Antibody variants against a Flavobacteriaceae STAS/SEC14 domain-containing protein

The target is a STAS/SEC14 domain-containing protein from Flavobacteriaceae, possibly a single domain of the full protein. The binder is an antibody Fv, made of paired heavy-chain and light-chain variable domains. All structures here are computed rather than measured, so read every effect on binding as a prediction.

Target sequence: MSFTSKTIDLGFIVMELTEHCVTATVKEGVLIELEHIAALHEVFAEYYSERSFGYIDNRINQYAINLNPELYNTRYAKMVGIAIVCYTYNCIKNANFEKTFYNWPFGVFKDLDEAKSWIEKLIAEEK

Starting design: VH: QITLKESGPTLVKPTQTLTLTCTFSGFSISDPNVDVSWIRQPPGKALEWLALILDSDFTSNNPSLKSRLTVTKDTSKNQVVLTMTNMDPVDTATYYCARIGTGYGFDYWGQGTLVTVSS VL: DIQMTQSPSSLSTSVGDRVTITCRASQGVGKELAWYQQKPGKAPKLLIYEASSLQSGVASRFSGSGSGTDFTFTISSLQPEDVATYFCQQSFPLTWTFGQGTKLEIK

Computed backbone of the complex, before any changes:
Amino acid sequence: MSFTSKTIDLGFIVMELTEHCVTATVKEGVLIELEHIAALHEVFAEYYSERSFGYIDNRINQYAINLNPELYNTRYAKMVGIAIVCYTYNCIKNANFEKTFYNWPFGVFKDLDEAKSWIEKLIAEEK
Amino acid sequence: QITLKESGPTLVKPTQTLTLTCTFSGFSISDPNVDVSWIRQPPGKALEWLALILDSDFTSNNPSLKSRLTVTKDTSKNQVVLTMTNMDPVDTATYYCARIGTGYGFDYWGQGTLVTVSS
Amino acid sequence: DIQMTQSPSSLSTSVGDRVTITCRASQGVGKELAWYQQKPGKAPKLLIYEASSLQSGVASRFSGSGSGTDFTFTISSLQPEDVATYFCQQSFPLTWTFGQGTKLEIK
Repeated sequence: MSFTSKTIDLGFIVMELTEHCVTATVKEGVLIELEHIAALHEVFAEYYSERSFGYIDNRINQYAINLNPELYNTRYAKMVGIAIVCYTYNCIKNANFEKTFYNWPFGVFKDLDEAKSWIEKLIAEEK
Repeated sequence: QITLKESGPTLVKPTQTLTLTCTFSGFSISDPNVDVSWIRQPPGKALEWLALILDSDFTSNNPSLKSRLTVTKDTSKNQVVLTMTNMDPVDTATYYCARIGTGYGFDYWGQGTLVTVSS
Repeated sequence: DIQMTQSPSSLSTSVGDRVTITCRASQGVGKELAWYQQKPGKAPKLLIYEASSLQSGVASRFSGSGSGTDFTFTISSLQPEDVATYFCQQSFPLTWTFGQGTKLEIK
């Protein structure tokens, strides 16, 4: 699989794929449902079937998730963790509440560099 | 009877590092949704938000001061600590710690401590 | 940073009068706005949170309204103990800011 950065726009989300990170921005006003999660898993199967990666939810926009915390427990096998990057106090508080429903690595950050460093640490520890 | 109290030096020389401690009574900073902020007010001037630390240990600093500020929590002593490096006379102010309440207003404040930065 | 501008900067009026203070944000802050009262030598006291919600223990003559960029704080009937400086504060982004204050006096 290529180590070259690739951008994928699925209409409801824009994803930047790198060797070990998917950095995703859900578009303004989107309501995330299981069909959207299934679309993400298809991308993961194409590019990350043989390599571990972390998922970064870059919460620049306001969007909603219709599903309960169960969505966070629909895990893709090669995904080592989820990082939430927030730009408002309310996002931070909500993400920390979401963290309480999650059974494996879930981090909350104020910028992308921190989230990426955390993902790289998780990848290194997997060995 | 929730109270917060700031403590630390009242006089600091330019270039020195200020360390202030906020001690909490009537609740634990380990309790859920106990979020704490530091605010200052120069004499006769507006309030200026400095930094916060959440119950999750997430921190955020005022970007105009970001590299100078560190906020930490000592849960065993029920304290929050502010460190501010490279003090200057323009940093002379009353320093407050406060709890972030419902709706993200500051619902409990310490009495404040005046810190003067002078040669 | 979102700038918060209060009007007026000072106000002198009589006991029993209705007082109105406004606060304008340079960018929208939704309803993430609080109002504080500060007396000389004292810490600020929270009066209103979320633009219009009255803090517990605060007199009902105090009220707030607005959303987005334009906010109003009202004292329905001024009392002698209301002499103070009043501040607005936004909490929408991760960088929080206060208005410059409105000094309220009694004639």

Residues are numbered sequentially along each chain shown. The site on the target runs from strand residue C86 through loop residues Y87 and T88 into a helix bearing Y89, N90, I92, K93 and N96, with K110 nearby in another loop. It offers aromatic and aliphatic surface, hydrogen-bonding groups and positive charge. Each round mutates the working design, meaning the best variant so far, and is judged against it.

Round 1. Heavy-chain D35G comes out far behind the starting design in the prediction. This CDR-H1 aspartate hydrogen-bonds to target Y89 and forms a salt bridge with target K93, a natural job for a carboxylate. Glycine has no side chain to do either, which probably explains the loss, although the mutant yields no reliable model of the complex to inspect. The aspartate stays.

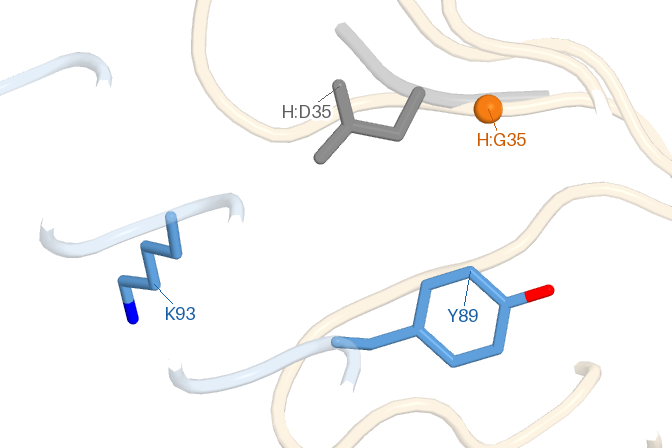
Heavy-chain D35G near target Y89 and K93, with the old side chain in gray, the new residue in orange and the target in blue. The close-ups each come from a single predicted structure, whose polar contacts are dashed; the discussion ignores those that don't recur across predictions.

Round 2. With heavy-chain D35E/Y104L, predicted affinity is essentially unchanged. Glutamate preserves the hydrogen bond to target Y89 and the salt bridge to K93, and also rests against Y89. In CDR-H3, leucine still touches target Y89 but lacks the tyrosine's hydrogen bond to N90. Heavy-chain I100 and light-chain W96 also lose contact with target Y89. Gains and losses may cancel, but neither mutation is tested alone, and the pair is not carried forward.

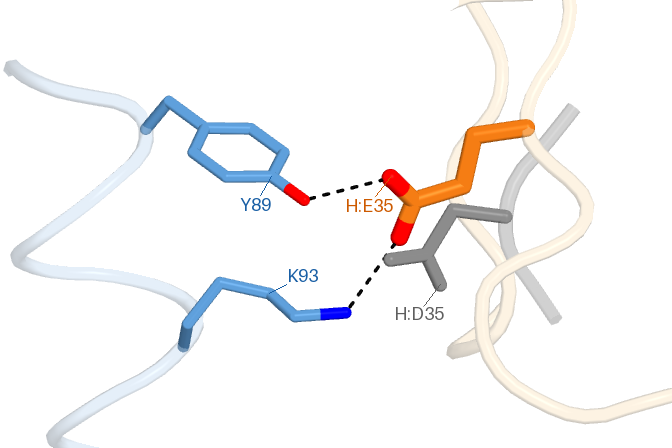
Heavy-chain D35E beside target Y89 and K93.

Round 3. Light-chain P93G is computed to be strongly favorable. Proline and glycine at this CDR-L3 position both only graze target Y87, T88 and Y89. The difference appears next door, where light-chain F92 gains a hydrogen bond between its backbone and that of target Y89. Proline restricts both its own backbone and the preceding residue's, so flexible glycine plausibly lets the loop settle into a better geometry. A residue can thus matter while making little contact itself. This variant becomes the working design.

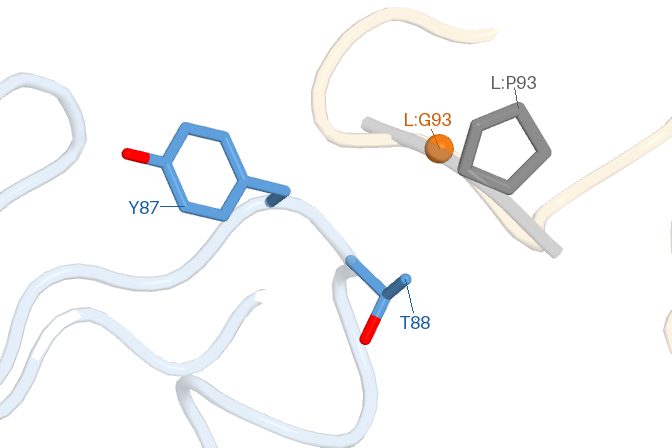
Light-chain P93G with target Y87 and T88.

Round 4. Light-chain L94Y decreases predicted affinity sharply. In the working design, this CDR-L3 leucine nestles among target Y87, T88, I92 and K110. The tyrosine variant cannot be placed on the target with confidence, so its contacts are unknown. A reasonable inference is that a long, rigid ring fits poorly in a space that suits a compact, branched side chain. Leucine is retained.

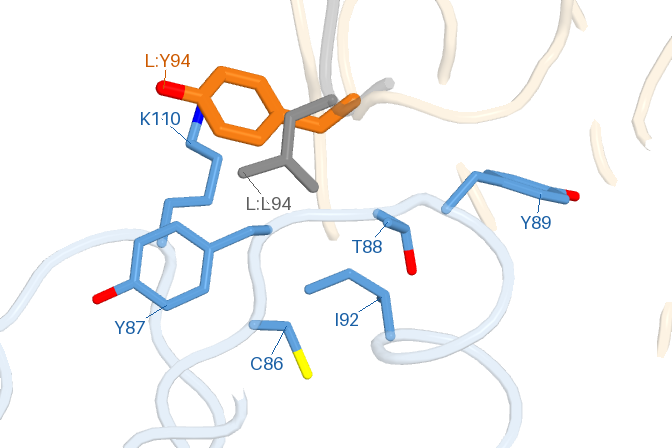
Light-chain L94Y among target C86, Y87, T88, Y89, I92 and K110.

Round 5. The pair heavy-chain F58W/light-chain E32Y comes out ahead in the prediction. In CDR-H2, tryptophan lies against target I92 and K110 as phenylalanine did, but with a broader ring system. In CDR-L1, the glutamate had no consistent partner on the target, whereas tyrosine leans on target N90. Heavy-chain D35 also gains packing against target K93. Added surface contact may explain the improvement, though this round cannot divide the credit. Both mutations enter the working design.

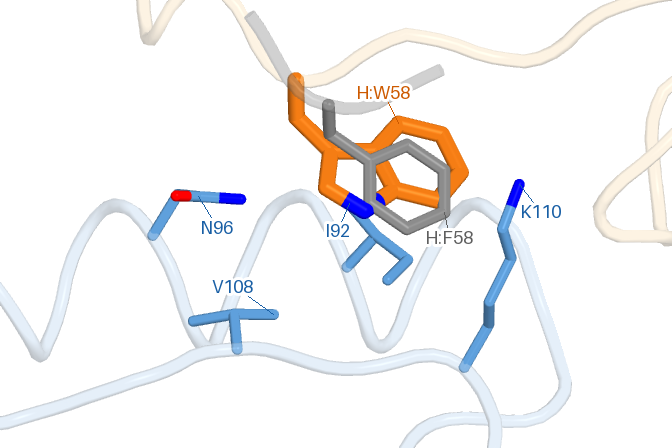
Heavy-chain F58W with target I92, N96, V108 and K110.

Round 6. Light-chain Y32Q is computed to be unfavorable. Glutamine fails to hold the tyrosine's contact with target N90, and heavy-chain D35 loses its packing against target K93. An amide might seem a good partner for asparagine, but a flat ring appears to serve better here than a flexible polar chain. This supports a role for the tyrosine in round 5 while leaving the tryptophan's share unknown. Tyrosine stays.

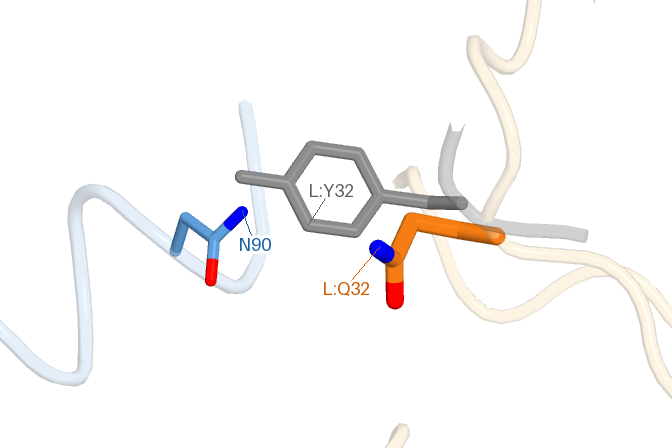
Light-chain Y32Q beside target N90.

Round 7. With light-chain F92V, predicted affinity decreases greatly. Valine keeps the backbone hydrogen bond to target Y89 but gives up the phenyl ring's contact with target T88, and light-chain Y32 comes away from target N90. Heavy-chain W58 picks up packing against target V108 and a hydrogen bond to its backbone, evidently without compensating. The ring probably both covers target T88 and helps seat the light chain, so the working design keeps it.

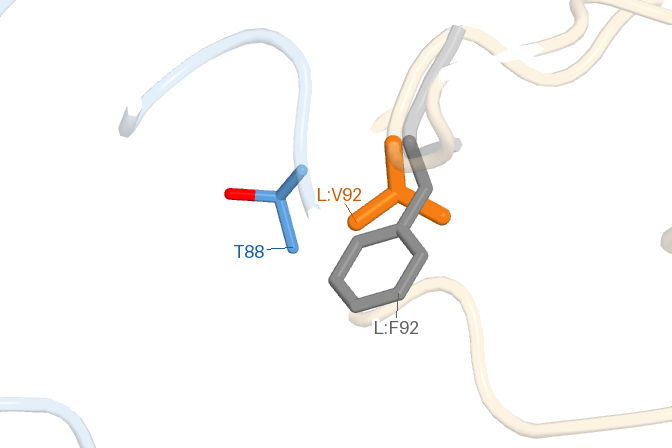
Light-chain F92V beside target T88.

Round 8. Light-chain S91Y comes out behind in the prediction. Either side chain at this CDR-L3 position merely brushes target Y89, so direct contacts do not explain the result. Elsewhere, heavy-chain Y104 stops packing against target N90, which suggests that the added bulk disturbs CDR-H3 while gaining nothing of its own. Serine remains.

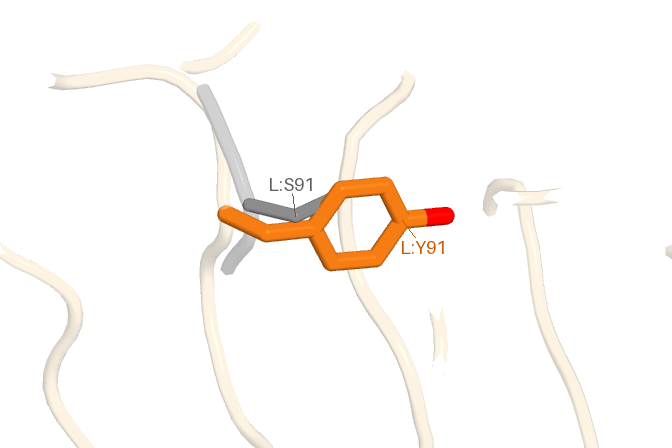
Light-chain S91Y, with no target residue near enough to be drawn.

Round 9. Light-chain W96F is computed to be roughly neutral. The smaller ring at this CDR-L3 position still meets target Y89, and heavy-chain I100 gains contact with that same tyrosine. Either aromatic side chain seems adequate, perhaps because its neighbors can adjust around it. With no clear gain, the working design keeps tryptophan.

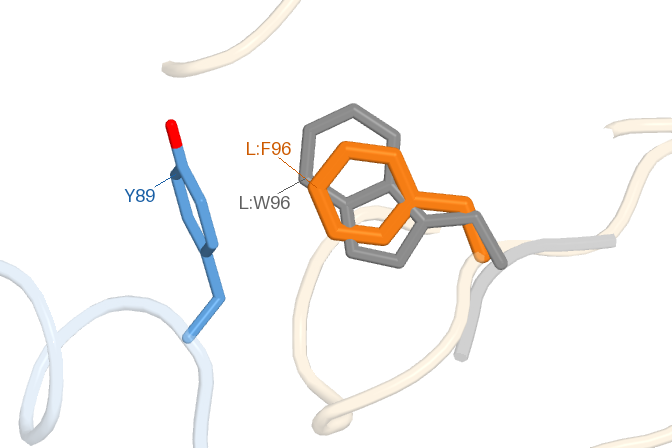
Light-chain W96F next to target Y89.

Round 10. Heavy-chain S56D/light-chain Y32L is computed to be strongly unfavorable. In CDR-H2, aspartate touches and hydrogen-bonds to target N96 just as serine did. Leucine, however, loses the tyrosine's contact with target N90. Packing also disappears between heavy-chain Y104 and target N90, and between heavy-chain D35 and target K93. The pattern echoes round 6 and makes loss of the ring a likely contributor, but placing a charge at the interface could carry its own desolvation cost. The two effects cannot be separated, and neither mutation is kept.

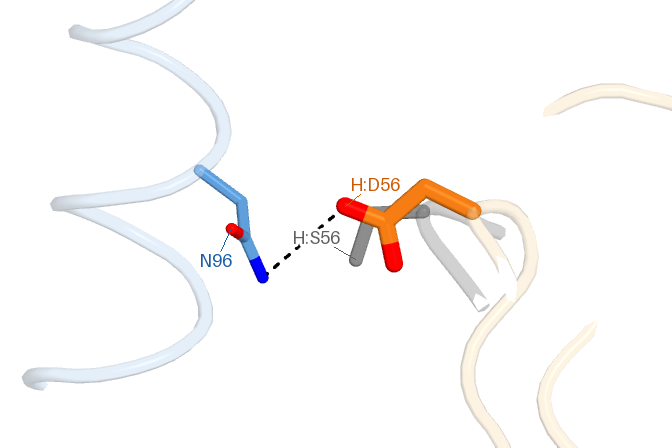
Heavy-chain S56D beside target N96.

Round 11. With heavy-chain L54T, predicted affinity increases. The CDR-H2 leucine lay against target Y89 and K93, while threonine touches only Y89. Meanwhile, neighboring heavy-chain D55 regains a salt bridge to target K93 that was present in the starting design and had since lapsed. The smaller, more polar side chain may give the lysine room to reach the carboxylate, making the lost packing a worthwhile trade. Threonine joins the working design.

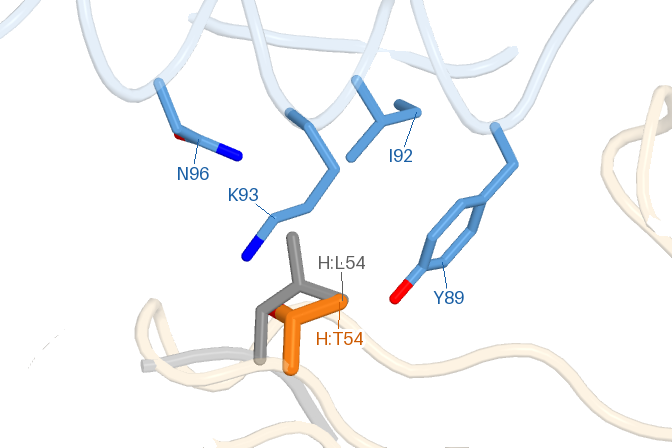
Heavy-chain L54T with target Y89, I92, K93 and N96.

Round 12. Light-chain F92P/L94D comes out far behind in the prediction. Proline touches target N90 but loses both the packing against T88 and the backbone hydrogen bond to Y89. Aspartate only skims target T88, where leucine had contacted C86, Y87, T88, I92 and K110. Heavy-chain contacts also rearrange: its N33, for example, gains a hydrogen bond to target K93, while its S56 loses packing against target N96. Constraining the backbone and replacing a well-packed hydrophobic group with a charge could each be costly. Both mutations are dropped.

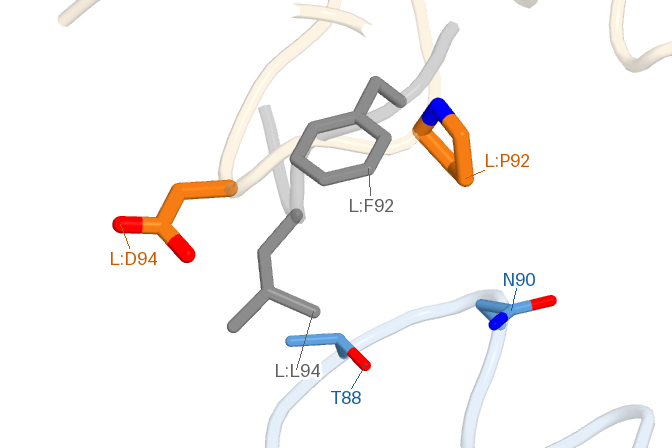
Light-chain F92P/L94D near target T88 and N90, with the old binder superimposed on the new pose.

Round 13. Heavy-chain N33D leaves predicted affinity about where it was. In the working design, this CDR-H1 asparagine makes only glancing contact with target K93, while aspartate forms a salt bridge to it. That lysine already pairs with heavy-chain D35 and D55, so another acid may add little once desolvation and repulsion among carboxylates are paid for. Asparagine is kept.

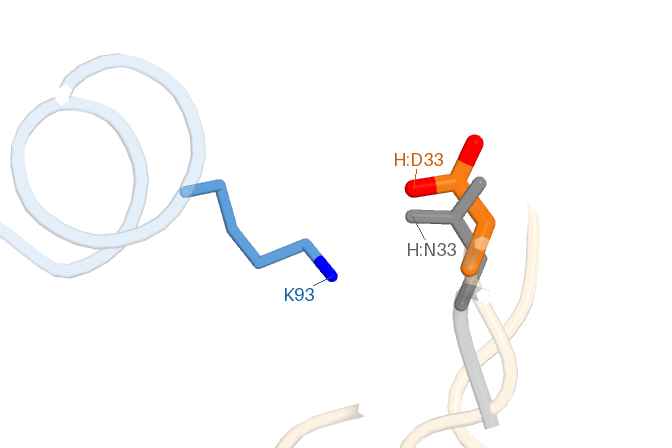
Heavy-chain N33D beside target K93.

Round 14. Heavy-chain S30A comes out about level in the prediction. Neither serine nor alanine at this CDR-H1 position makes lasting contact with the target, so removing the hydroxyl presumably changes little at the interface. The mutation is not adopted.

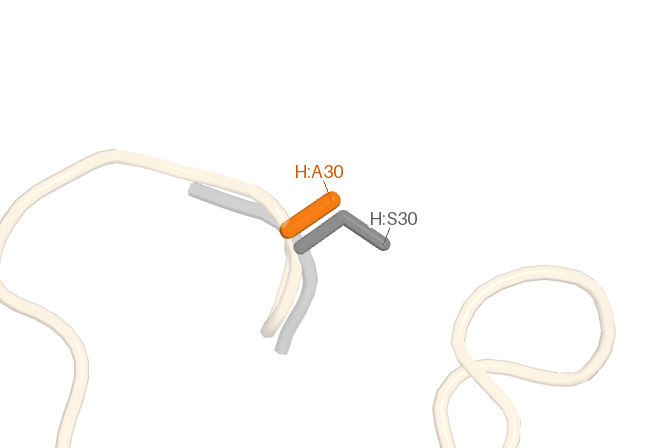
Heavy-chain S30A, with no target residue close enough to appear.

The best design of the series is the one from round 11, carrying heavy-chain L54T/F58W and light-chain E32Y/P93G. It comes out far ahead of the starting design in the prediction, and its interface is modeled with confidence.

Final design: VH: QITLKESGPTLVKPTQTLTLTCTFSGFSISDPNVDVSWIRQPPGKALEWLALITDSDWTSNNPSLKSRLTVTKDTSKNQVVLTMTNMDPVDTATYYCARIGTGYGFDYWGQGTLVTVSS VL: DIQMTQSPSSLSTSVGDRVTITCRASQGVGKYLAWYQQKPGKAPKLLIYEASSLQSGVASRFSGSGSGTDFTFTISSLQPEDVATYFCQQSFGLTWTFGQGTKLEIK

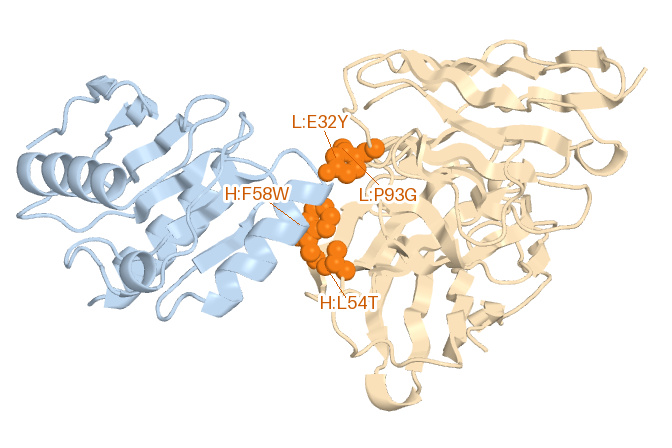
The whole final complex, with the target in pale blue, the binder in pale orange and side chains that differ from the start as orange spheres.

The predictions favor a binder that surrounds target Y89, here with heavy-chain L52, T54, W58 and Y104 and light-chain W96, where phenylalanine does about as well. They favor an acid at heavy-chain 35 to engage target Y89 and K93 together, and threonine over leucine at heavy-chain 54, apparently so that neighboring D55 can reach the same lysine. Along the target's Y87 to Y89 stretch, the preferred light-chain arrangement is an aromatic ring at 92, flexible glycine at 93 and a branched hydrophobic leucine at 94, with tyrosine at light-chain 32 covering target N90.

The predictions argue against stripping the side chain from heavy-chain 35, giving up the rings at light-chain 32 or 92, keeping proline at light-chain 93, or placing bulky tyrosine at light-chain 91 or 94. Proline at light-chain 92 combined with aspartate at 94 is also strongly disfavored, and an extra acid near target K93 brings no clear predicted benefit once that lysine already has partners.